Client: The target is the signal recognition particle 19 kDa protein from Thermoprotei, with this sequence: MSSRGFKGKKIVIYPSYLDCTSSRTHGRKIPKSLCVQKPSISEILEVAKGLSLNPILEDKKFPKKWWEIKQRVIVDKRWGKIETLKRICIAINDMRKKGKKE

The starting minibinder is: SEEYLERVGEKFHRLVEEYMREGASEEALERIARRMMRMIERAPEEYREKLKEMERKFVDYMRVLLMQARNNQ

Folding the sequences together gives this model.
């Protein structure tokens, strides 16, 4: 599969896209069986970096209630959007399993 | 009620500033997170779920800051 059609393109990822606790109406973009529970921004950044997607947390000025603002990660588009989300979820699950093995 | 949550959020923010001044580390993150949880345990029950959600976001933010500091090494 060639990534030429994606050169320079980005994908915006909200945590809700990957979250098995979210309904499709509330933002989930892949089936529950492929999602993770309550993924965090730090997890998405870490695994996207490991997948060589050059992730960037969108830099916005934070008001006093910044914890209520929906954050999002911007990554390089190397696969279709759904495939990218699936790979991120798999990597988050793998990362979480390694932390639990101790 | 929103004023209460805002005041606690500001206290959490000052703890994050302390975290950064101490040279952000996993140990400092865990210590600061425990302080936040103790504050939540003392809070009125009606705010505890929202404060726990807030605490998770502040902890995640501290992890992002730690990741960024390591990337600048």
């Amino acid at each position: 599969m060639s990534s030429r059609g994606f050169k320079g393109k980005k994908i915006v990822i909200y945590p809700s896209y990957l979250d098995c606790t979210s309904s499709r109406t509330h933002g989930r973009k892949i089936p529950k069986s492929l999602c993770v529970q309550k993924p965090s921004i730090s997890e998405i950044l870490e695994v996207a970096k490991g997948l060589s997607l050059n992730p960037i947390l969108e830099d916005k000025k934070f008001p006093k209630k910044w914890w209520e603002i929906k954050q999002r990660v911007i990554v390089d588009k190397r696969w279709g959007k759904i495939e990218t989300l699936k790979r991120i979820c798999i990597a988050i699950n793998d990362m979480r399993k390694k932390g639990k093995k101790e | 009620s929103e004023e209460y949550l805002e005041r606690v959020g500001e206290k959490f923010h000052r703890l994050v500033e302390e975290y950064m001044r101490e040279g952000a580390s996993e140990e400092a993150l865990e210590r600061i997170a425990r302080r936040m949880m103790r504050m939540i345990e003392r809070a009125p029950e009606e705010y505890r779920e929202k404060l726990k959600e807030m605490e998770r976001k502040f902890v995640d933010y501290m992890r992002v800051l730690l990741m960024q500091a390591r990337n600048n090494q």

Consultant: All structures and outcomes here are computed rather than measured, with each mutation's effect inferred from a model of the complex.

Client: What does K57N do, in the binder's third helix?

Consultant: It ranks lower than the starting design. The model cannot place the binder reliably with either lysine or asparagine there, so contacts offer no explanation. The starting design remains the reference, the best so far.

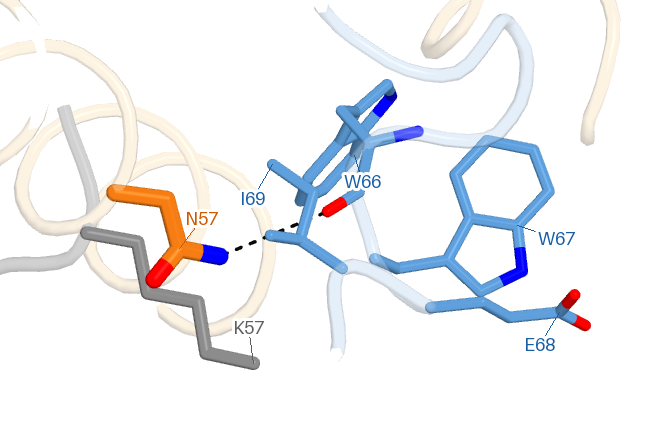
K57N near target Trp66, Trp67, Glu68 and Ile69, with the old side chain gray, the new one orange and target residues blue. Only one of the repeated predictions is pictured each time, with dashes for its possible hydrogen bonds; only those that persist from model to model count as bonds in the text.

Client: What about L5F, K57R and N72Q together?

Consultant: Predicted affinity increases, and this mutant becomes the reference, with all three mutations kept. The binder now has a defined position, where its Arg57 lies against target Trp67 and hydrogen-bonds to the backbone of target Trp67 and Ile69. Binder Phe5, in the first helix, and Gln72, in the tail, make no consistent contact. Arginine is a plausible contributor, since its flat guanidinium group suits both aromatic rings and backbone carbonyls, but this mutant cannot separate the three effects.

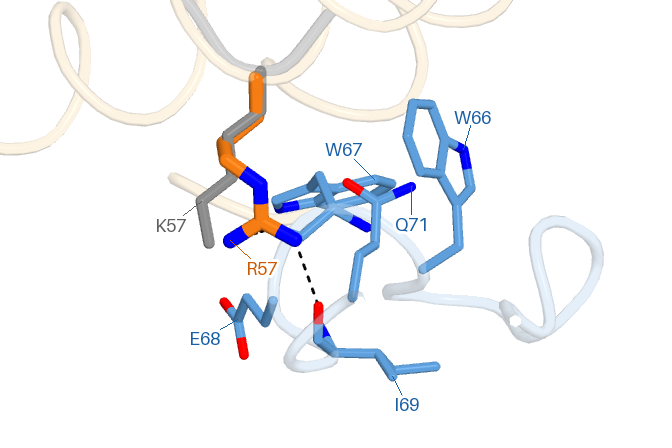
K57R beside target Trp66, Trp67, Glu68, Ile69 and Gln71.

Client: And F58Y, next door in the third helix?

Consultant: It ranks far higher and is carried forward in the new reference. Phenylalanine touches target Trp66 and Trp67; tyrosine keeps both and also reaches target Phe62. Elsewhere, binder His13 gains hydrogen bonds to the backbone of target Phe62 and Pro63. Binder Glu2 loses a salt bridge to target Lys65, and binder Glu6 comes near the like-charged target Glu68, apparently tolerable costs. The added hydroxyl shows no hydrogen bond to the target, so I infer that it improves how the binder sits against this aromatic patch.

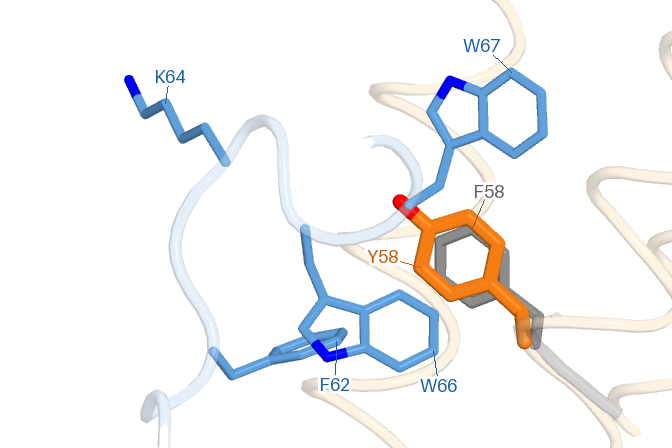
F58Y with target Phe62, Lys64, Trp66 and Trp67.

Client: How does H13R fare, in the first helix?

Consultant: This mutant is much less likely to bind, by the model. In the reference, histidine rests against target Phe62, Pro63 and Lys64 while hydrogen-bonding to that loop's backbone. With arginine, no reliable binding mode emerges. A compact ring probably places its polar atoms at the right distance, which a long, flexible side chain may fail to do.

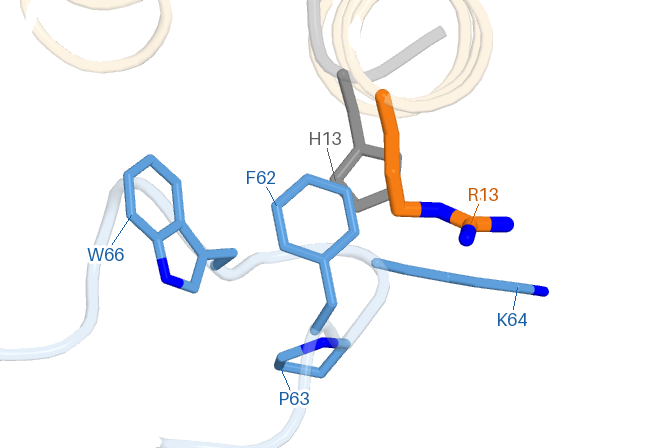
H13R alongside target Phe62, Pro63, Lys64 and Trp66.

Client: What happens with V64A, in the third helix?

Consultant: Predicted affinity decreases sharply. Valine nestles against Ile41, Ser42 and Leu45 on a target helix, whereas alanine only grazes these and target Leu57. Binder Gln68 and Asn71 pick up contacts with target Leu57 and Lys49, respectively, but these do not compensate. Removing two methyl groups probably leaves a hydrophobic spot underfilled.

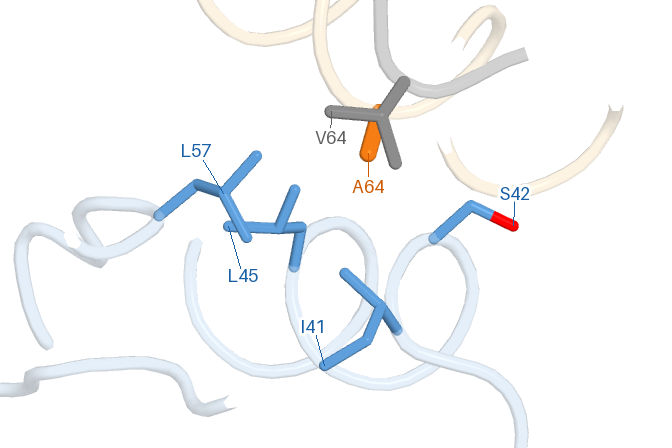
V64A facing target Ile41, Ser42, Leu45 and Leu57.

Client: Suppose the binder carries R57F?

Consultant: That is computed to be strongly unfavorable. The reference's arginine lies along target Trp66 and Trp67 and bonds to the backbone of target Trp67 and Ile69. With phenylalanine, the binder's placement becomes uncertain. An aromatic ring could pack against tryptophan, but it cannot supply those hydrogen bonds, which suggests that packing alone is insufficient here.

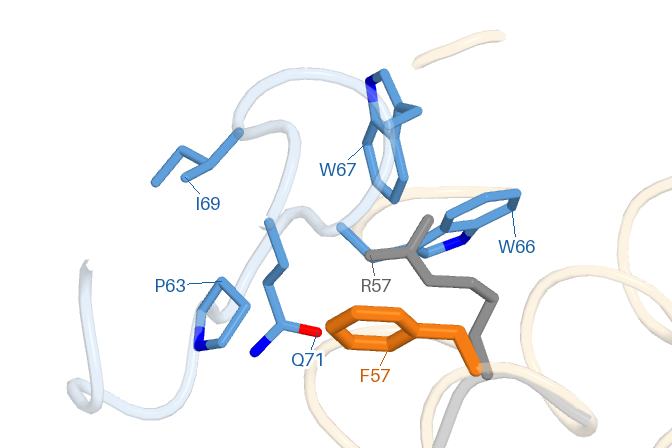
R57F among target Pro63, Trp66, Trp67, Ile69 and Gln71.

Client: What about combining H13Q, K50R and Y58H?

Consultant: The combination ranks far below the reference. Binder Gln13 hydrogen-bonds to target Trp66, in place of histidine's contacts with the target loop from Phe62 to Lys64. In the third helix, Lys50 rests on target Trp67, while Arg50 instead forms a salt bridge with target Glu68 and approaches the positive target Lys65. Binder His58 keeps both tryptophan contacts but misses target Phe62. Binder Phe5 and Met20 also lose their contacts with target Trp67 and Phe62, respectively. The new polar bonds seem a poor exchange for so much packing, though no single mutation can take the blame.

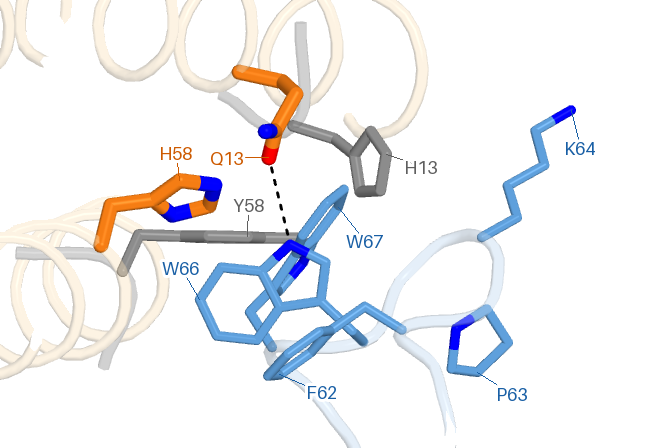
H13Q and Y58H with target Phe62, Pro63, Lys64, Trp66 and Trp67.

Client: Back at binder position 64, what does V64S do?

Consultant: It is expected to hurt badly. Valine's fit against target Ile41, Ser42 and Leu45 gives way to a complex the model cannot resolve. Serine is both smaller and polar, and together with the alanine result, this suggests that the site needs nonpolar bulk.

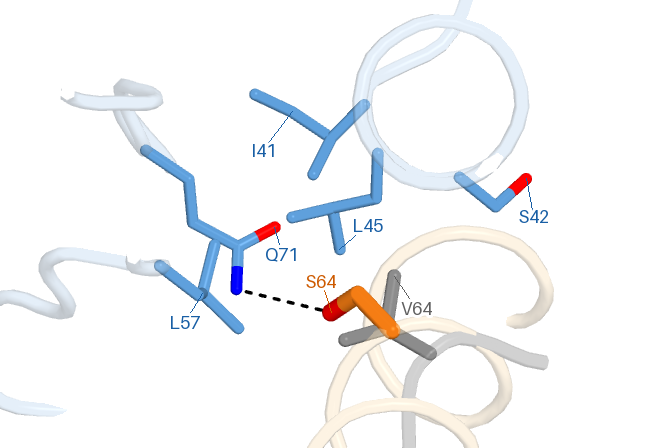
V64S near target Ile41, Ser42, Leu45, Leu57 and Gln71.

Client: And Y61V, one helical turn earlier?

Consultant: It ranks much lower. Binder Tyr61 presses against target Phe62 and Trp66, and with valine there is no dependable docked arrangement. Valine is hydrophobic too, but probably lacks the reach and broad face needed to meet both rings.

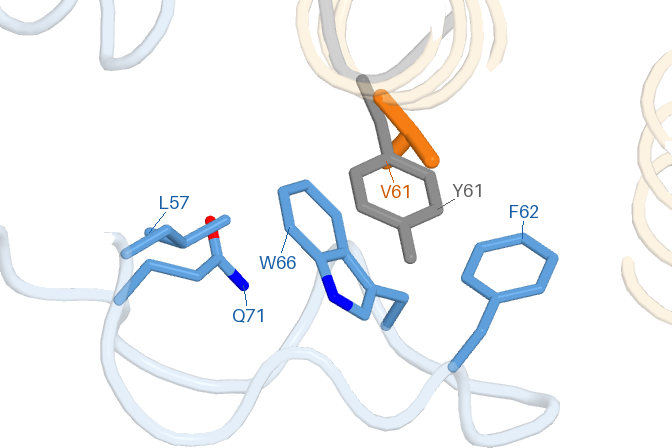
Y61V with target Leu57, Phe62, Trp66 and Gln71.

Client: How about R63S, in the same helix?

Consultant: Predicted affinity is essentially unchanged, so the reference keeps its arginine. That side chain only brushes target Ser42, and serine makes no lasting contact. Binder position 63 appears to be at the rim of the interface, where there is little to lose.

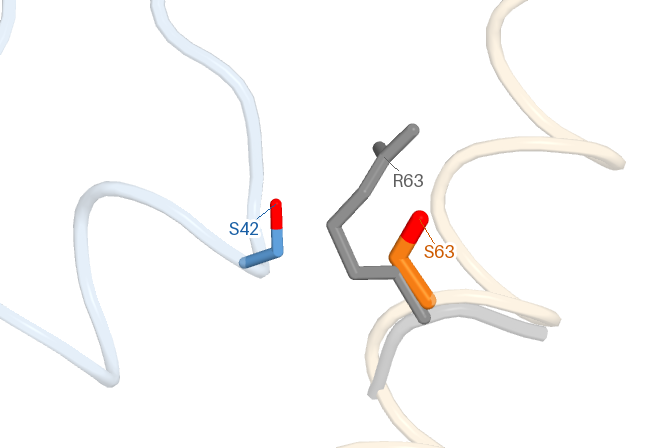
R63S next to target Ser42.

Client: What if M20D, R63T and V64A come together?

Consultant: By the model, binding becomes far less likely. In the reference, Met20 in the first helix touches target Phe62, Arg63 skims target Ser42, and Val64 fills the spot by target Ile41 and Leu45. The mutant has no settled placement. V64A is already strongly unfavorable alone and could be enough to explain this. A charged aspartate beside a phenyl ring may add to the damage, but neither it nor the threonine is tested separately.

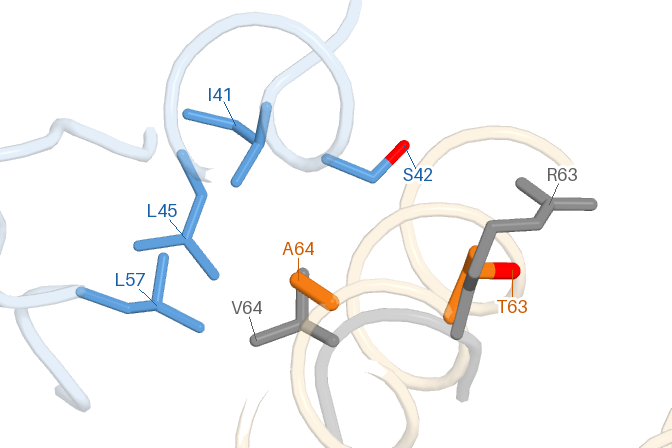
V64A and R63T near target Ile41, Ser42, Leu45 and Leu57.

Client: What does the model make of R57Q?

Consultant: Predicted affinity decreases by a wide margin. Glutamine makes only glancing contact with target Trp66 and Gln71, giving up arginine's tryptophan packing and backbone hydrogen bonds. Binder Glu6 no longer sits near target Glu68, but removing that like-charge pairing does not rescue the mutant. Considering the phenylalanine result too, this position seems to need length, a flat surface and hydrogen-bond donors in one side chain.

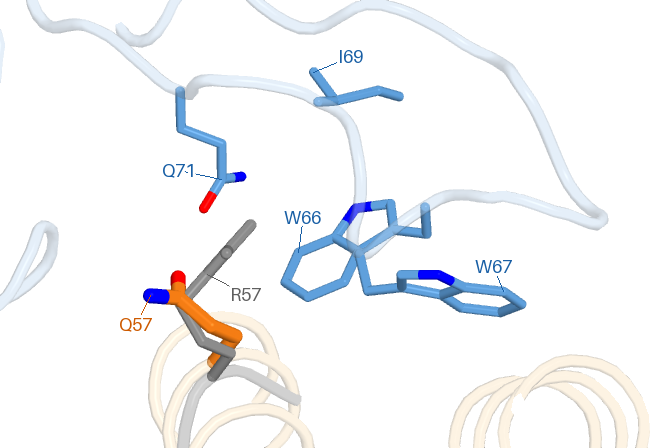
R57Q beside target Trp66, Trp67, Ile69 and Gln71.

Client: And M20L on its own?

Consultant: It ranks about level with the reference, which retains methionine. Both side chains lie against target Phe62, so either of these similarly sized nonpolar residues seems adequate. Binder Tyr61 gains a hydrogen bond to the backbone of target Lys60, with no evident benefit.

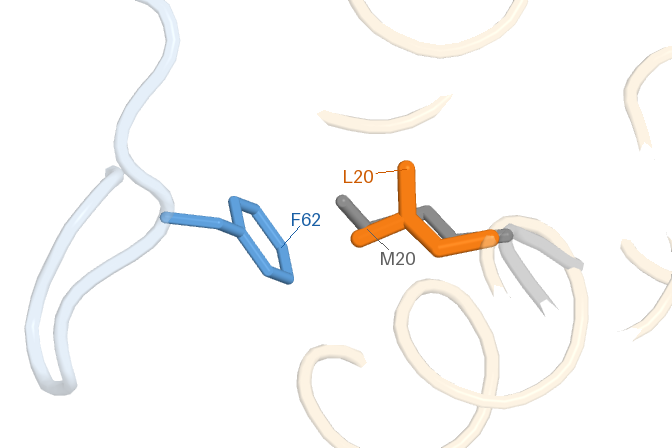
M20L against target Phe62.

Client: What about M54F, in the third helix?

Consultant: That mutation is computed to be unfavorable. Phenylalanine contacts target Trp67, as methionine does, but the neighbors change: binder Glu6 and Glu10 now touch that tryptophan, while binder Phe5 and Tyr58 lose it. The rigid ring may disturb an arrangement that flexible methionine accommodates, leaving acidic side chains where aromatic ones would serve better.

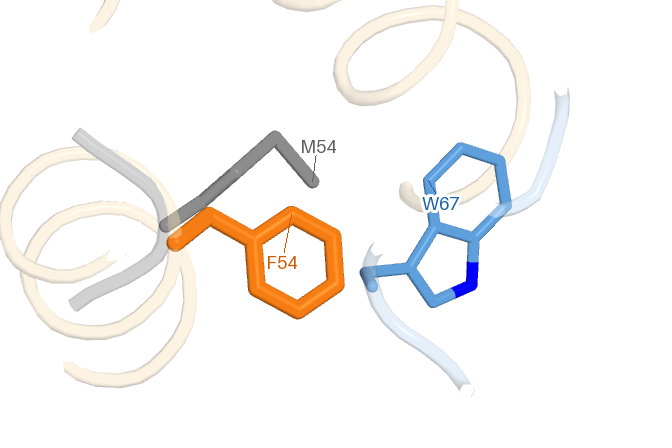
M54F against target Trp67.

Client: How does Y61R compare?

Consultant: It is expected to hurt a great deal. Tyrosine's contacts with target Phe62 and Trp66 are replaced by no clear binding mode. Arginine has the length that valine lacks, yet both rank far lower, so the aromatic ring is probably what suits this site.

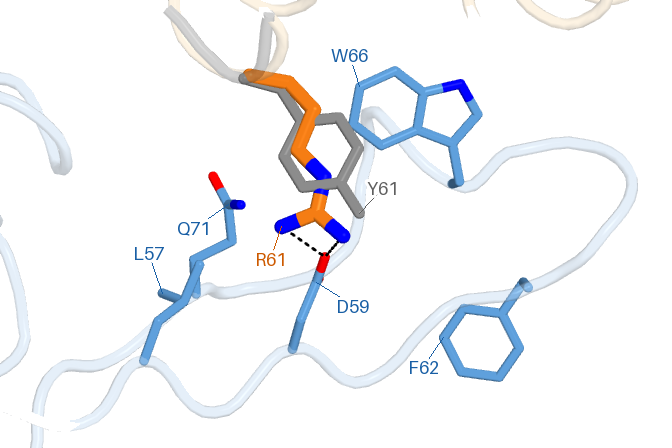
Y61R with target Leu57, Asp59, Phe62, Trp66 and Gln71.

Client: And D60E, the adjacent position in the binder?

Consultant: This mutant ranks far lower. Aspartate tucks against target Ser40 and Ser42, hydrogen-bonding to both and to the backbone of target Ile41 and Ser42. That is the start of a target helix, where exposed backbone NH groups welcome a carboxylate. With glutamate, the model finds no convincing complex. The charge is the same, so the extra methylene presumably spoils the geometry.

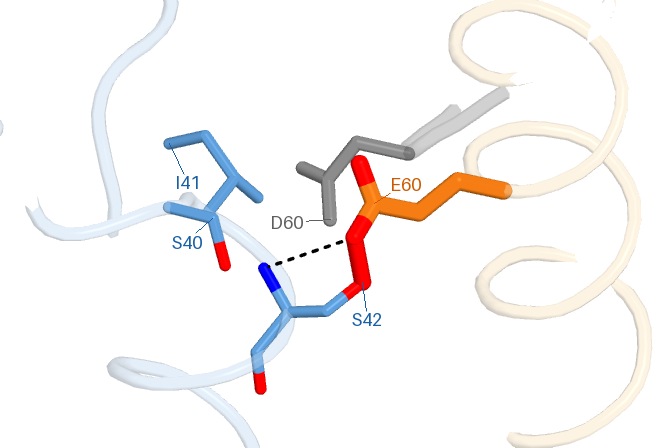
D60E at target Ser40, Ile41 and Ser42.

Client: What does E17D do, in the first helix?

Consultant: It causes a large decrease in predicted affinity. Binder Glu17 leans on target Phe62, and with aspartate the binder has no well-defined position. The shorter side chain offers less nonpolar surface and is less favorable in helices. Either could matter, though that one contact does not fully explain so large an effect.

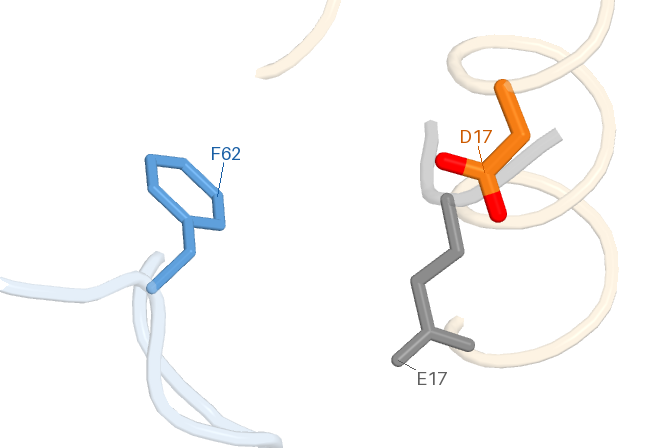
E17D next to target Phe62.

Client: How about E30R, in the second helix?

Consultant: It ranks higher and becomes the reference. Neither glutamate nor arginine makes steady contact with the target, so the interface contacts do not explain the gain. The charge reversal might act within the binder itself, but that is speculation.

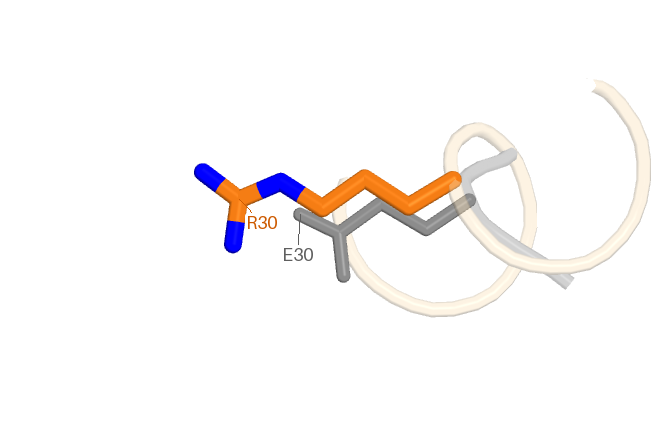
E30R, with no target residue close enough to be drawn.

Client: Which design is best overall?

Consultant: That last mutant, which carries L5F, E30R, K57R, F58Y and N72Q. It ranks far above the starting design, and its interface is predicted with confidence. Its sequence is: SEEYFERVGEKFHRLVEEYMREGASEEALRRIARRMMRMIERAPEEYREKLKEMERRYVDYMRVLLMQARNQQ

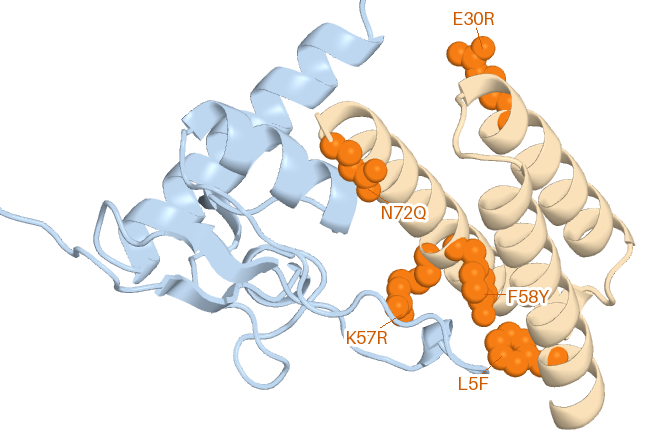
The whole final complex, with the target pale blue, the binder pale orange and the side chains that differ from the start as orange spheres.

Client: So what does this target want from a binder?

Consultant: The predictions favor covering two neighboring areas with the binder's first and third helices. One is the aromatic patch of target Phe62, Trp66 and Trp67. It favors tyrosines at binder positions 58 and 61, flexible Met54, and a nonpolar methionine or leucine at 20, with binder Phe5, Val16 and Glu17 adding packing. Binder His13 and Arg57 combine packing with hydrogen bonds to the target backbone, and every replacement tried for either ranks far lower.

The other area is the target helix beginning at Ile41. It favors the short carboxylate of binder Asp60 at its start and the nonpolar bulk of binder Val64 against its side. Binder Met67 extends the packing to target Glu46, and binder Asn71 hydrogen-bonds to target Lys49, though neither is tested by mutation. Binder position 63 tolerates serine, and arginine is favored at 30 for reasons the contacts do not reveal.

In the binder, the predictions argue against shrinking Val64, removing the ring at 61, putting phenylalanine at 54, or assuming that aspartate and glutamate are interchangeable at 17 and 60. At those two positions, side-chain length appears to matter even when the charge stays the same.